Side-chain changes in a minibinder against a pyridoxamine 5'-phosphate oxidase N-terminal domain-containing protein

The site on this Actinomycetes protein mixes exposed leucines and aromatic rings with lysines and arginines. A binder therefore faces the problem of covering a greasy surface while accommodating the positive charges around it. All structures, and all verdicts on whether binding rose, fell or held steady, came from computation rather than measurement.

Target sequence: MTTLDRLSAEKYILLTTFRKDGRAVPTPVWSVRDGEALAVWTRADSGKVKRIRRNGDVTVAPCDVRGRPHGAEVPAHATIYGNGDTGRVRDLLKHKYRLLGRLSLLGSRLRRGEGGTVGIRLTLAEGQG

Starting 73-residue binder: QYEFLGLFPPKDTRIARRIVRVARRLKRRGMSPREIVRYLLRRYNKYHVFIAVLMMYELEEAERLAKIIVRAQ

Here is the predicted structure of the unmutated complex.
Amino acid sequence: MTTLDRLSAEKYILLTTFRKDGRAVPTPVWSVRDGEALAVWTRADSGKVKRIRRNGDVTVAPCDVRGRPHGAEVPAHATIYGNGDTGRVRDLLKHKYRLLGRLSLLGSRLRRGEGGTVGIRLTLAEGQG
Amino acid sequence: QYEFLGLFPPKDTRIARRIVRVARRLKRRGMSPREIVRYLLRRYNKYHVFIAVLMMYELEEAERLAKIIVRAQ
């Protein structure tokens, strides 16, 4: 069972991005497998997107809802999907997480944030750790 | 500012975190998750209660509680 297989089965992963001063910013996120990578869907104006645009070197770990890890950090490289792939990732996440569909029933404004939404592609550095 | 999931505007996240603080106090007083959600729905917007539930509970419990939230008047 590969590291990608194990992380893909998790309900939450802890995505750790880094500020300019090197300080770690861990965020629990929902994720879905996208071929040989993990994918995350998020607001385009979020801090994690800003941090990834500057520095795509991140880590991922399995975690609980509160971000408490229950497995080792895995180095990964994060890139930002284009618009078409972002929509595809969103739809993949809706199939994995029923709660995401329920947000629309409450009048969710997920797409009304500045700059809309983006997908993040997480390519694991399996050969290195 | 902690960016839970990265799906919600910062304003809504801040409101939800205040609701989480209230909910944690109720939990310490012995209220069940369903009792907490019903209490919160009388006082806060359904959308913000939903975000707070996503922050507090593992996915399976959050799904059960979400059914209550969606159906609330």

Every change was made in the binder. Each mutant was built on and compared with the reference, the best design up to that point.

Mutant 1. Per the model, arginine in place of Glu63 probably lowered affinity. In helix 4, the glutamate had formed a salt bridge with target Arg102. Arginine still touched target Leu99 and hydrogen-bonded to the Tyr97 backbone, but lost the bridge and lay near Arg98. Trading attraction for repulsion was a plausible cause, and Glu63 was retained.

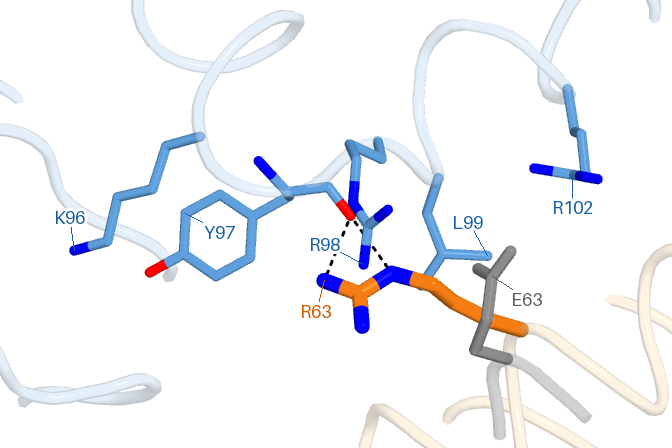
Arginine in place of Glu63 near target Tyr97, Arg98, Leu99 and Arg102, with the old side chain gray, the new one orange and target residues blue. These views use one predicted model apiece and draw its polar contacts as dashes; a bond that most other predictions lack is treated as absent in the text.

Mutant 2. Valine in place of Tyr2, when placed in the reference, shifted predicted binding favorably. In the N-terminal loop, tyrosine had rested against target Pro26, whereas valine found no lasting partner. The benefit may have been indirect, since neighboring Glu3 gained a backbone hydrogen bond to target Lys48 and binder Val70 reached target Leu106. This mutant became the reference.

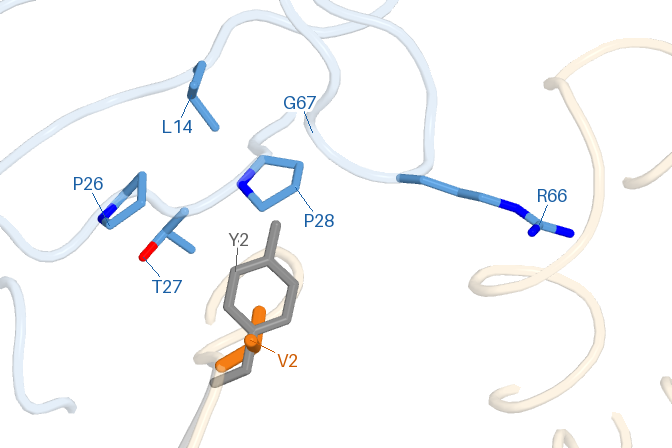
Valine in place of Tyr2, with target Pro26, Thr27 and Pro28.

Mutant 3. Relative to the reference, phenylalanine in place of Leu5 gave a much poorer predicted binder. This loop leucine had contacted target Val29 and Trp30, with a backbone hydrogen bond to Pro28. The ring preserved these and added packing against Tyr12 and Pro28, so its own contacts did not explain the drop. Leu5 stayed.

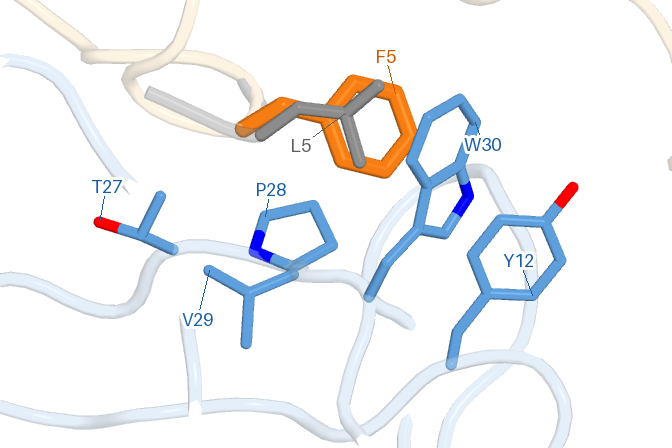
Phenylalanine in place of Leu5, with target Tyr12, Pro28, Val29 and Trp30.

Mutant 4. When leucine was introduced in place of Phe4, the modelled complex was much weaker. The ring had extended from the loop to target Pro28 and Val65, while leucine only grazed Val65. A broad aromatic face appeared to cover this nonpolar patch better, and the change was discarded.

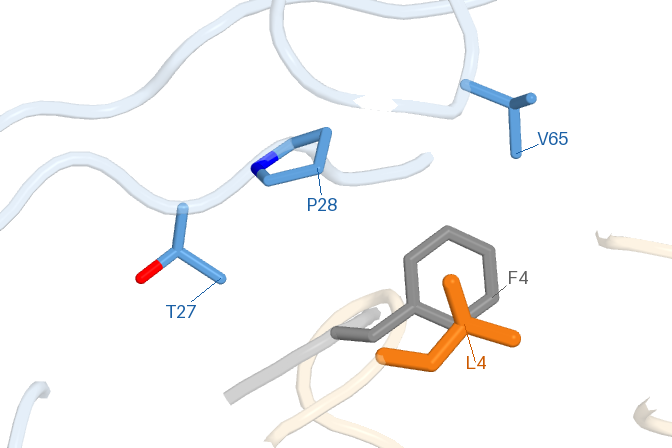
Leucine in place of Phe4, with target Thr27, Pro28 and Val65.

Mutant 5. Per the model, aspartate in place of Lys67 probably left affinity about the same. The helix 4 lysine had lain against the like-charged target Arg102, and aspartate formed salt bridges with both Arg98 and Arg102. Exposed ion pairs often yield little because they displace favorable contacts with water, which may have applied here. The reference was unchanged.

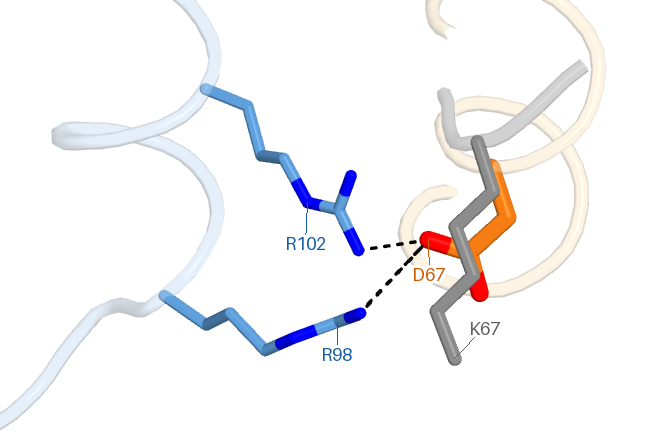
Aspartate in place of Lys67, with target Arg98 and Arg102.

Mutant 6. Aspartate in place of Glu63 shifted predicted binding unfavorably. The shorter acid kept both the packing and the salt bridge with target Arg102, but nearby binder Glu58 lost its hydrogen bond to the target Val65 backbone. Together with the arginine result, this suggested that length mattered as well as charge. Glutamate remained.

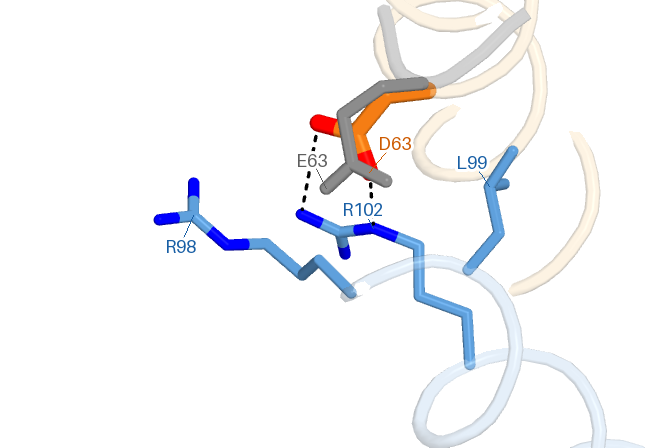
Aspartate in place of Glu63, with target Arg98, Leu99 and Arg102.

Mutant 7. Compared with the reference, leucine in place of Glu60 made a poorer predicted binder. The helix 4 glutamate had only brushed target Lys11, and leucine had no persistent contact. Binder Glu3 also lost contacts with target Gly47 and Lys48. Removing an acid near a basic surface may have cost some attraction, and the change was dropped.

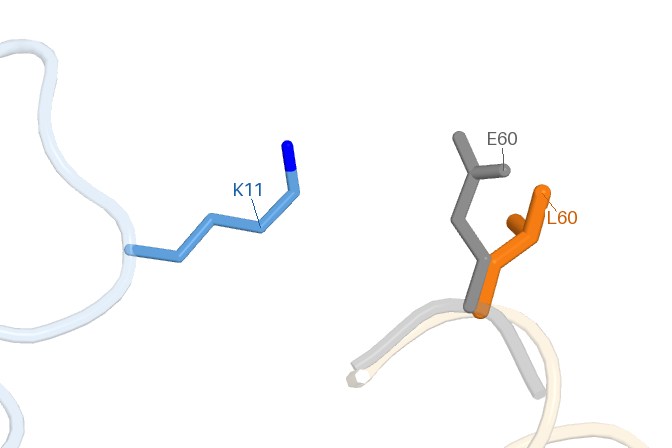
Leucine in place of Glu60, with target Lys11.

Mutant 8. When methionine in place of Leu7 and tryptophan in place of Lys46 were introduced together, the modelled complex was much tighter. In the loop, methionine contacted target Trp30 and Trp41, as leucine had. In helix 3, lysine had touched only target Leu106, whereas tryptophan spread over Leu103, Leu106 and Gly107, a nonpolar stretch suited to a large ring. The binder also shifted position, bringing its Glu3 into a salt bridge with target Arg43, Phe8 against Ser104 and Tyr47 against Gly107. Neither change was tested alone, so credit could not be divided. Both entered the reference.

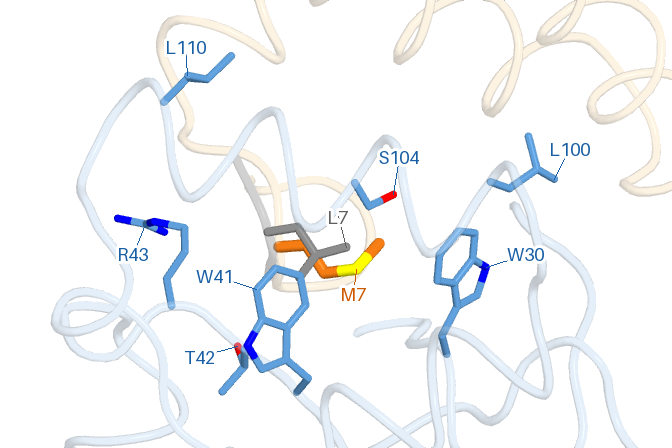
Methionine in place of Leu7, with target Trp30, Trp41, Arg43 and Leu100.

Mutant 9. Per the model, valine in place of Leu54 with tyrosine in place of Ala62 probably lowered affinity greatly. Leu54 in helix 3 had pressed against target Trp30 and Leu100, and Ala62 in helix 4 against Leu100. Both replacements made only glancing contacts, and binder Leu59 also lost Leu100. Shrinking one side chain while enlarging the other apparently disrupted a closely fitted cluster, although their separate effects were unknown. Neither was kept.

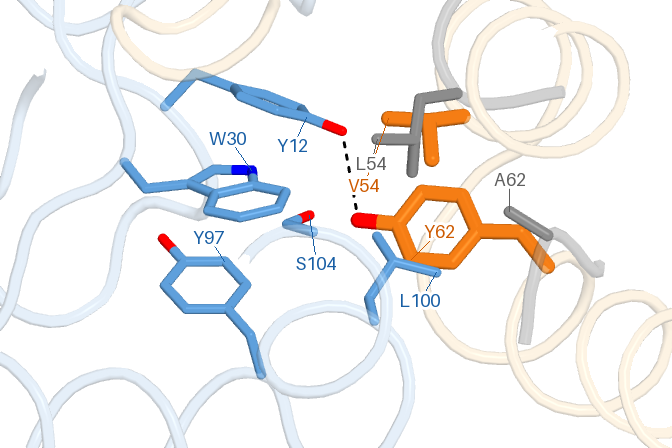
Valine in place of Leu54 and tyrosine in place of Ala62, with target Tyr12, Trp30, Tyr97 and Leu100.

Mutant 10. Methionine in place of Glu60, when placed in the reference, shifted predicted binding sharply for the worse. Neither side chain held a target contact, although binder Glu63 lost hydrogen bonds to the target Leu99 and Leu100 backbone and paired with Arg98 instead. As with leucine, the missing charge may have mattered, but direct contacts gave no explanation. Glu60 stayed.

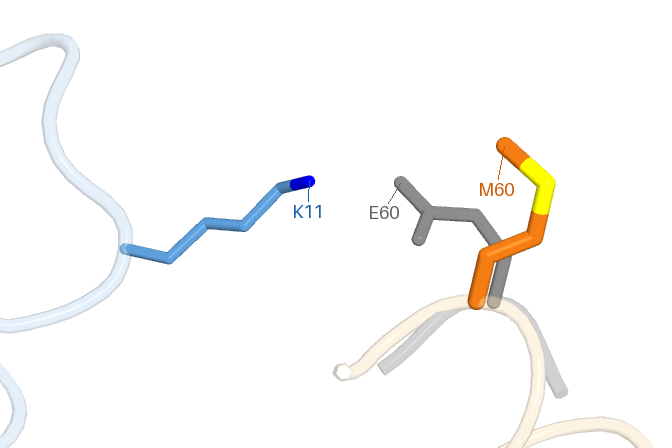
Methionine in place of Glu60, with target Lys11.

Mutant 11. Relative to the reference, methionine in place of Phe4 with valine in place of Leu5 gave a far poorer predicted binder. Methionine left target Val65 for Tyr12 and Trp30, the former partners of Leu5, while valine had no stable contact. The loop seemed to lose one of two hydrophobic footholds, though neither change could be blamed alone. Both were discarded.

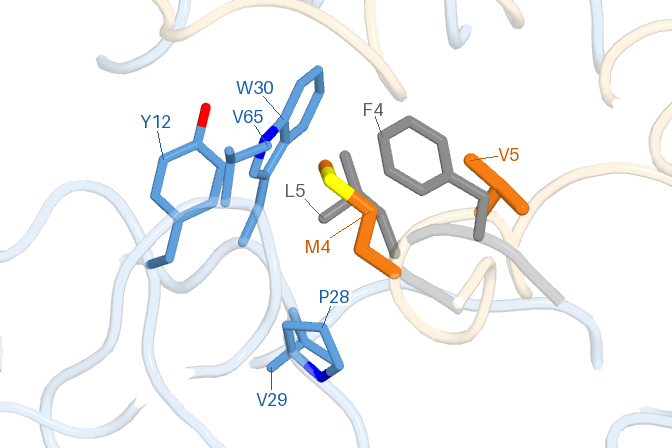
Methionine in place of Phe4 and valine in place of Leu5, with target Tyr12, Trp30 and Val65.

Mutant 12. With threonine introduced in place of Phe4, the modelled complex was weaker. The small polar residue gave up target Val65 and only skimmed Thr27 and Pro28, and adjacent Glu3 lost its salt bridges with target Arg43 and Lys48. This again suggested that the ring helped seat the loop, and Phe4 was retained.

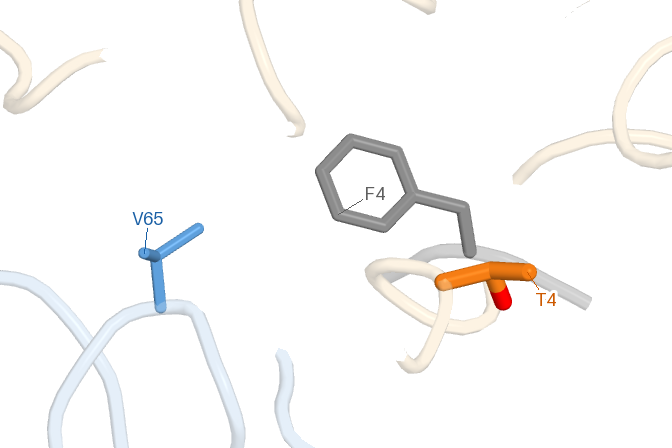
Threonine in place of Phe4, with target Val65.

Mutant 13. Per the model, phenylalanine in place of Lys67 probably did not alter affinity appreciably. Lysine had made marginal contact with target Leu99, and the ring settled against it. Since neither an acid nor an aromatic residue made a clear difference, this position appeared peripheral. The reference stood.

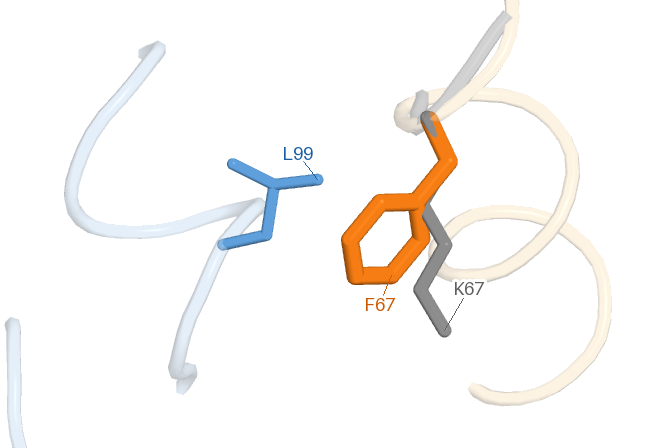
Phenylalanine in place of Lys67, with target Leu99.

Mutant 14. Valine in place of Ala66 shifted predicted binding very unfavorably. The helix 4 alanine had touched target Leu99, and valine reached Leu100 as well. However, binder Ala62 lost Leu100, Glu63 lost its hydrogen bond to the Leu99 backbone, and Trp46 lost Gly107. The branched side chain may have wedged the two surfaces apart, and it was not carried forward.

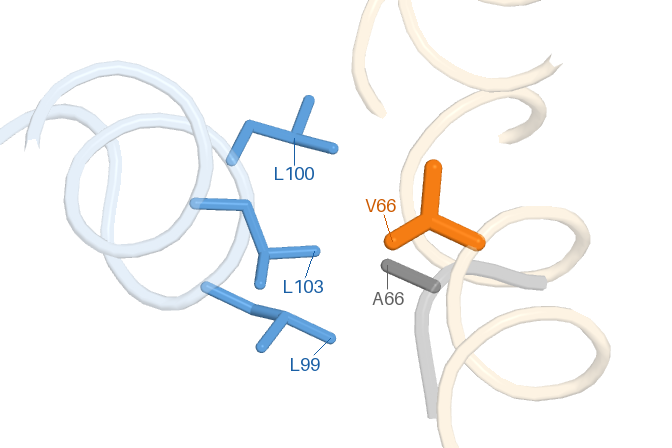
Valine in place of Ala66, with target Leu99, Leu100 and Leu103.

Mutant 15. Against the reference, glutamine in place of Asp12 with phenylalanine in place of Leu59 made a poorer predicted binder. In helix 1, a salt bridge with target Arg111 became simple packing. In helix 4, the ring kept target Lys11, Tyr97 and Leu100 but exchanged Tyr12 for Arg98. Binder Trp46 also lost target Leu106 and Gly107. The lost charge, the added bulk or both could have been responsible, and neither change was kept.

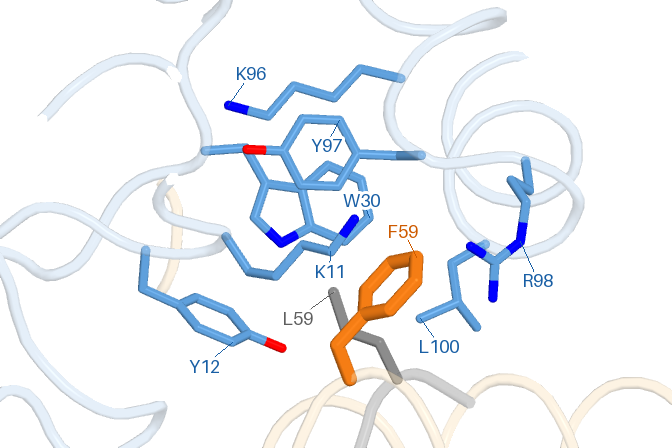
Phenylalanine in place of Leu59, with target Lys11, Tyr12, Tyr97, Arg98 and Leu100.

Mutant 16. When phenylalanine was introduced in place of Gly6, the modelled complex was far weaker. The loop backbone kept its hydrogen bonds to target Thr42 and Arg43, and the ring added contacts with Thr27, Ser46 and Lys48. Yet binder Glu3 lost both salt bridges and Leu5 lost target Tyr12, suggesting that the ring displaced its neighbors. Gly6 remained.

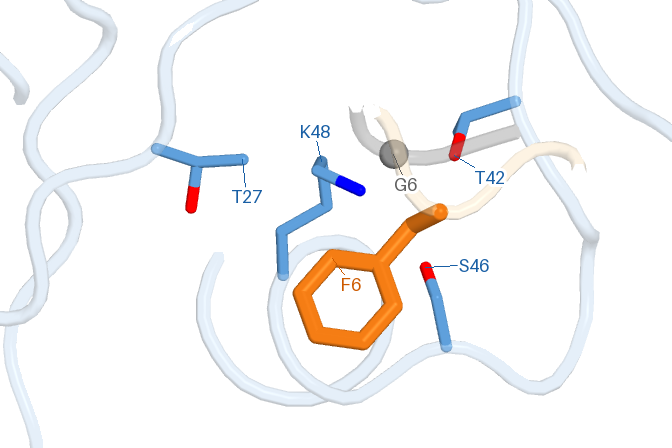
Phenylalanine in place of Gly6, with target Thr27, Thr42, Ser46 and Lys48.

The best design overall was mutant 8, carrying valine in place of Tyr2, methionine in place of Leu7 and tryptophan in place of Lys46. It was predicted to bind far better than the starting design, and its interface was modelled with confidence.

Final sequence: QVEFLGMFPPKDTRIARRIVRVARRLKRRGMSPREIVRYLLRRYNWYHVFIAVLMMYELEEAERLAKIIVRAQ

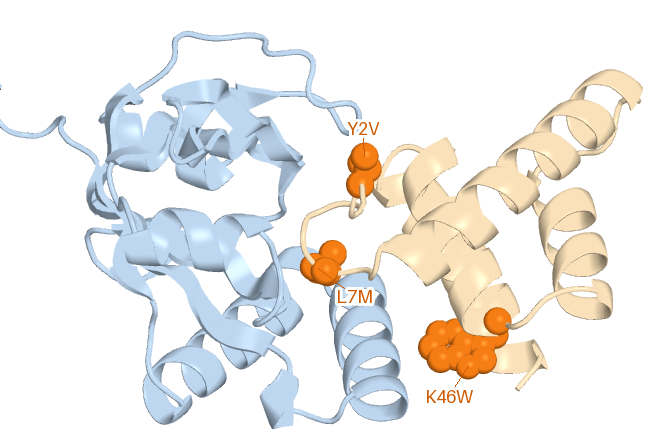
The whole final complex, with the target pale blue, the binder pale orange and side chains that differ from the start as orange spheres.

The predictions favored a binder that gripped this target with both a loop and a helical face. In the loop, they favored aromatic Phe4 against target Val65, Leu5 against Tyr12 and Trp30, and no side chain at Gly6, whose backbone bonded to Thr42 and Arg43. Valine was preferred to tyrosine at position 2. Met7 on target Trp30 and Trp41 and the large Trp46 ring over Leu103 to Gly107 were supported as a pair.

On the helical face, binder Phe50, Leu54, Leu59 and Val70 supplied hydrophobic packing, with small alanines at 62 and 66 facing target Leu100 and Leu99. Glutamate was favored at binder positions 60 and 63, while Glu3 and Asp12 paired with basic target residues, and position 67 tolerated varied chemistry. The predictions argued against extra bulk at binder positions 5, 6 and 66, smaller side chains at 4, and replacement of either glutamate at 60 or 63, even when the new residue added contacts.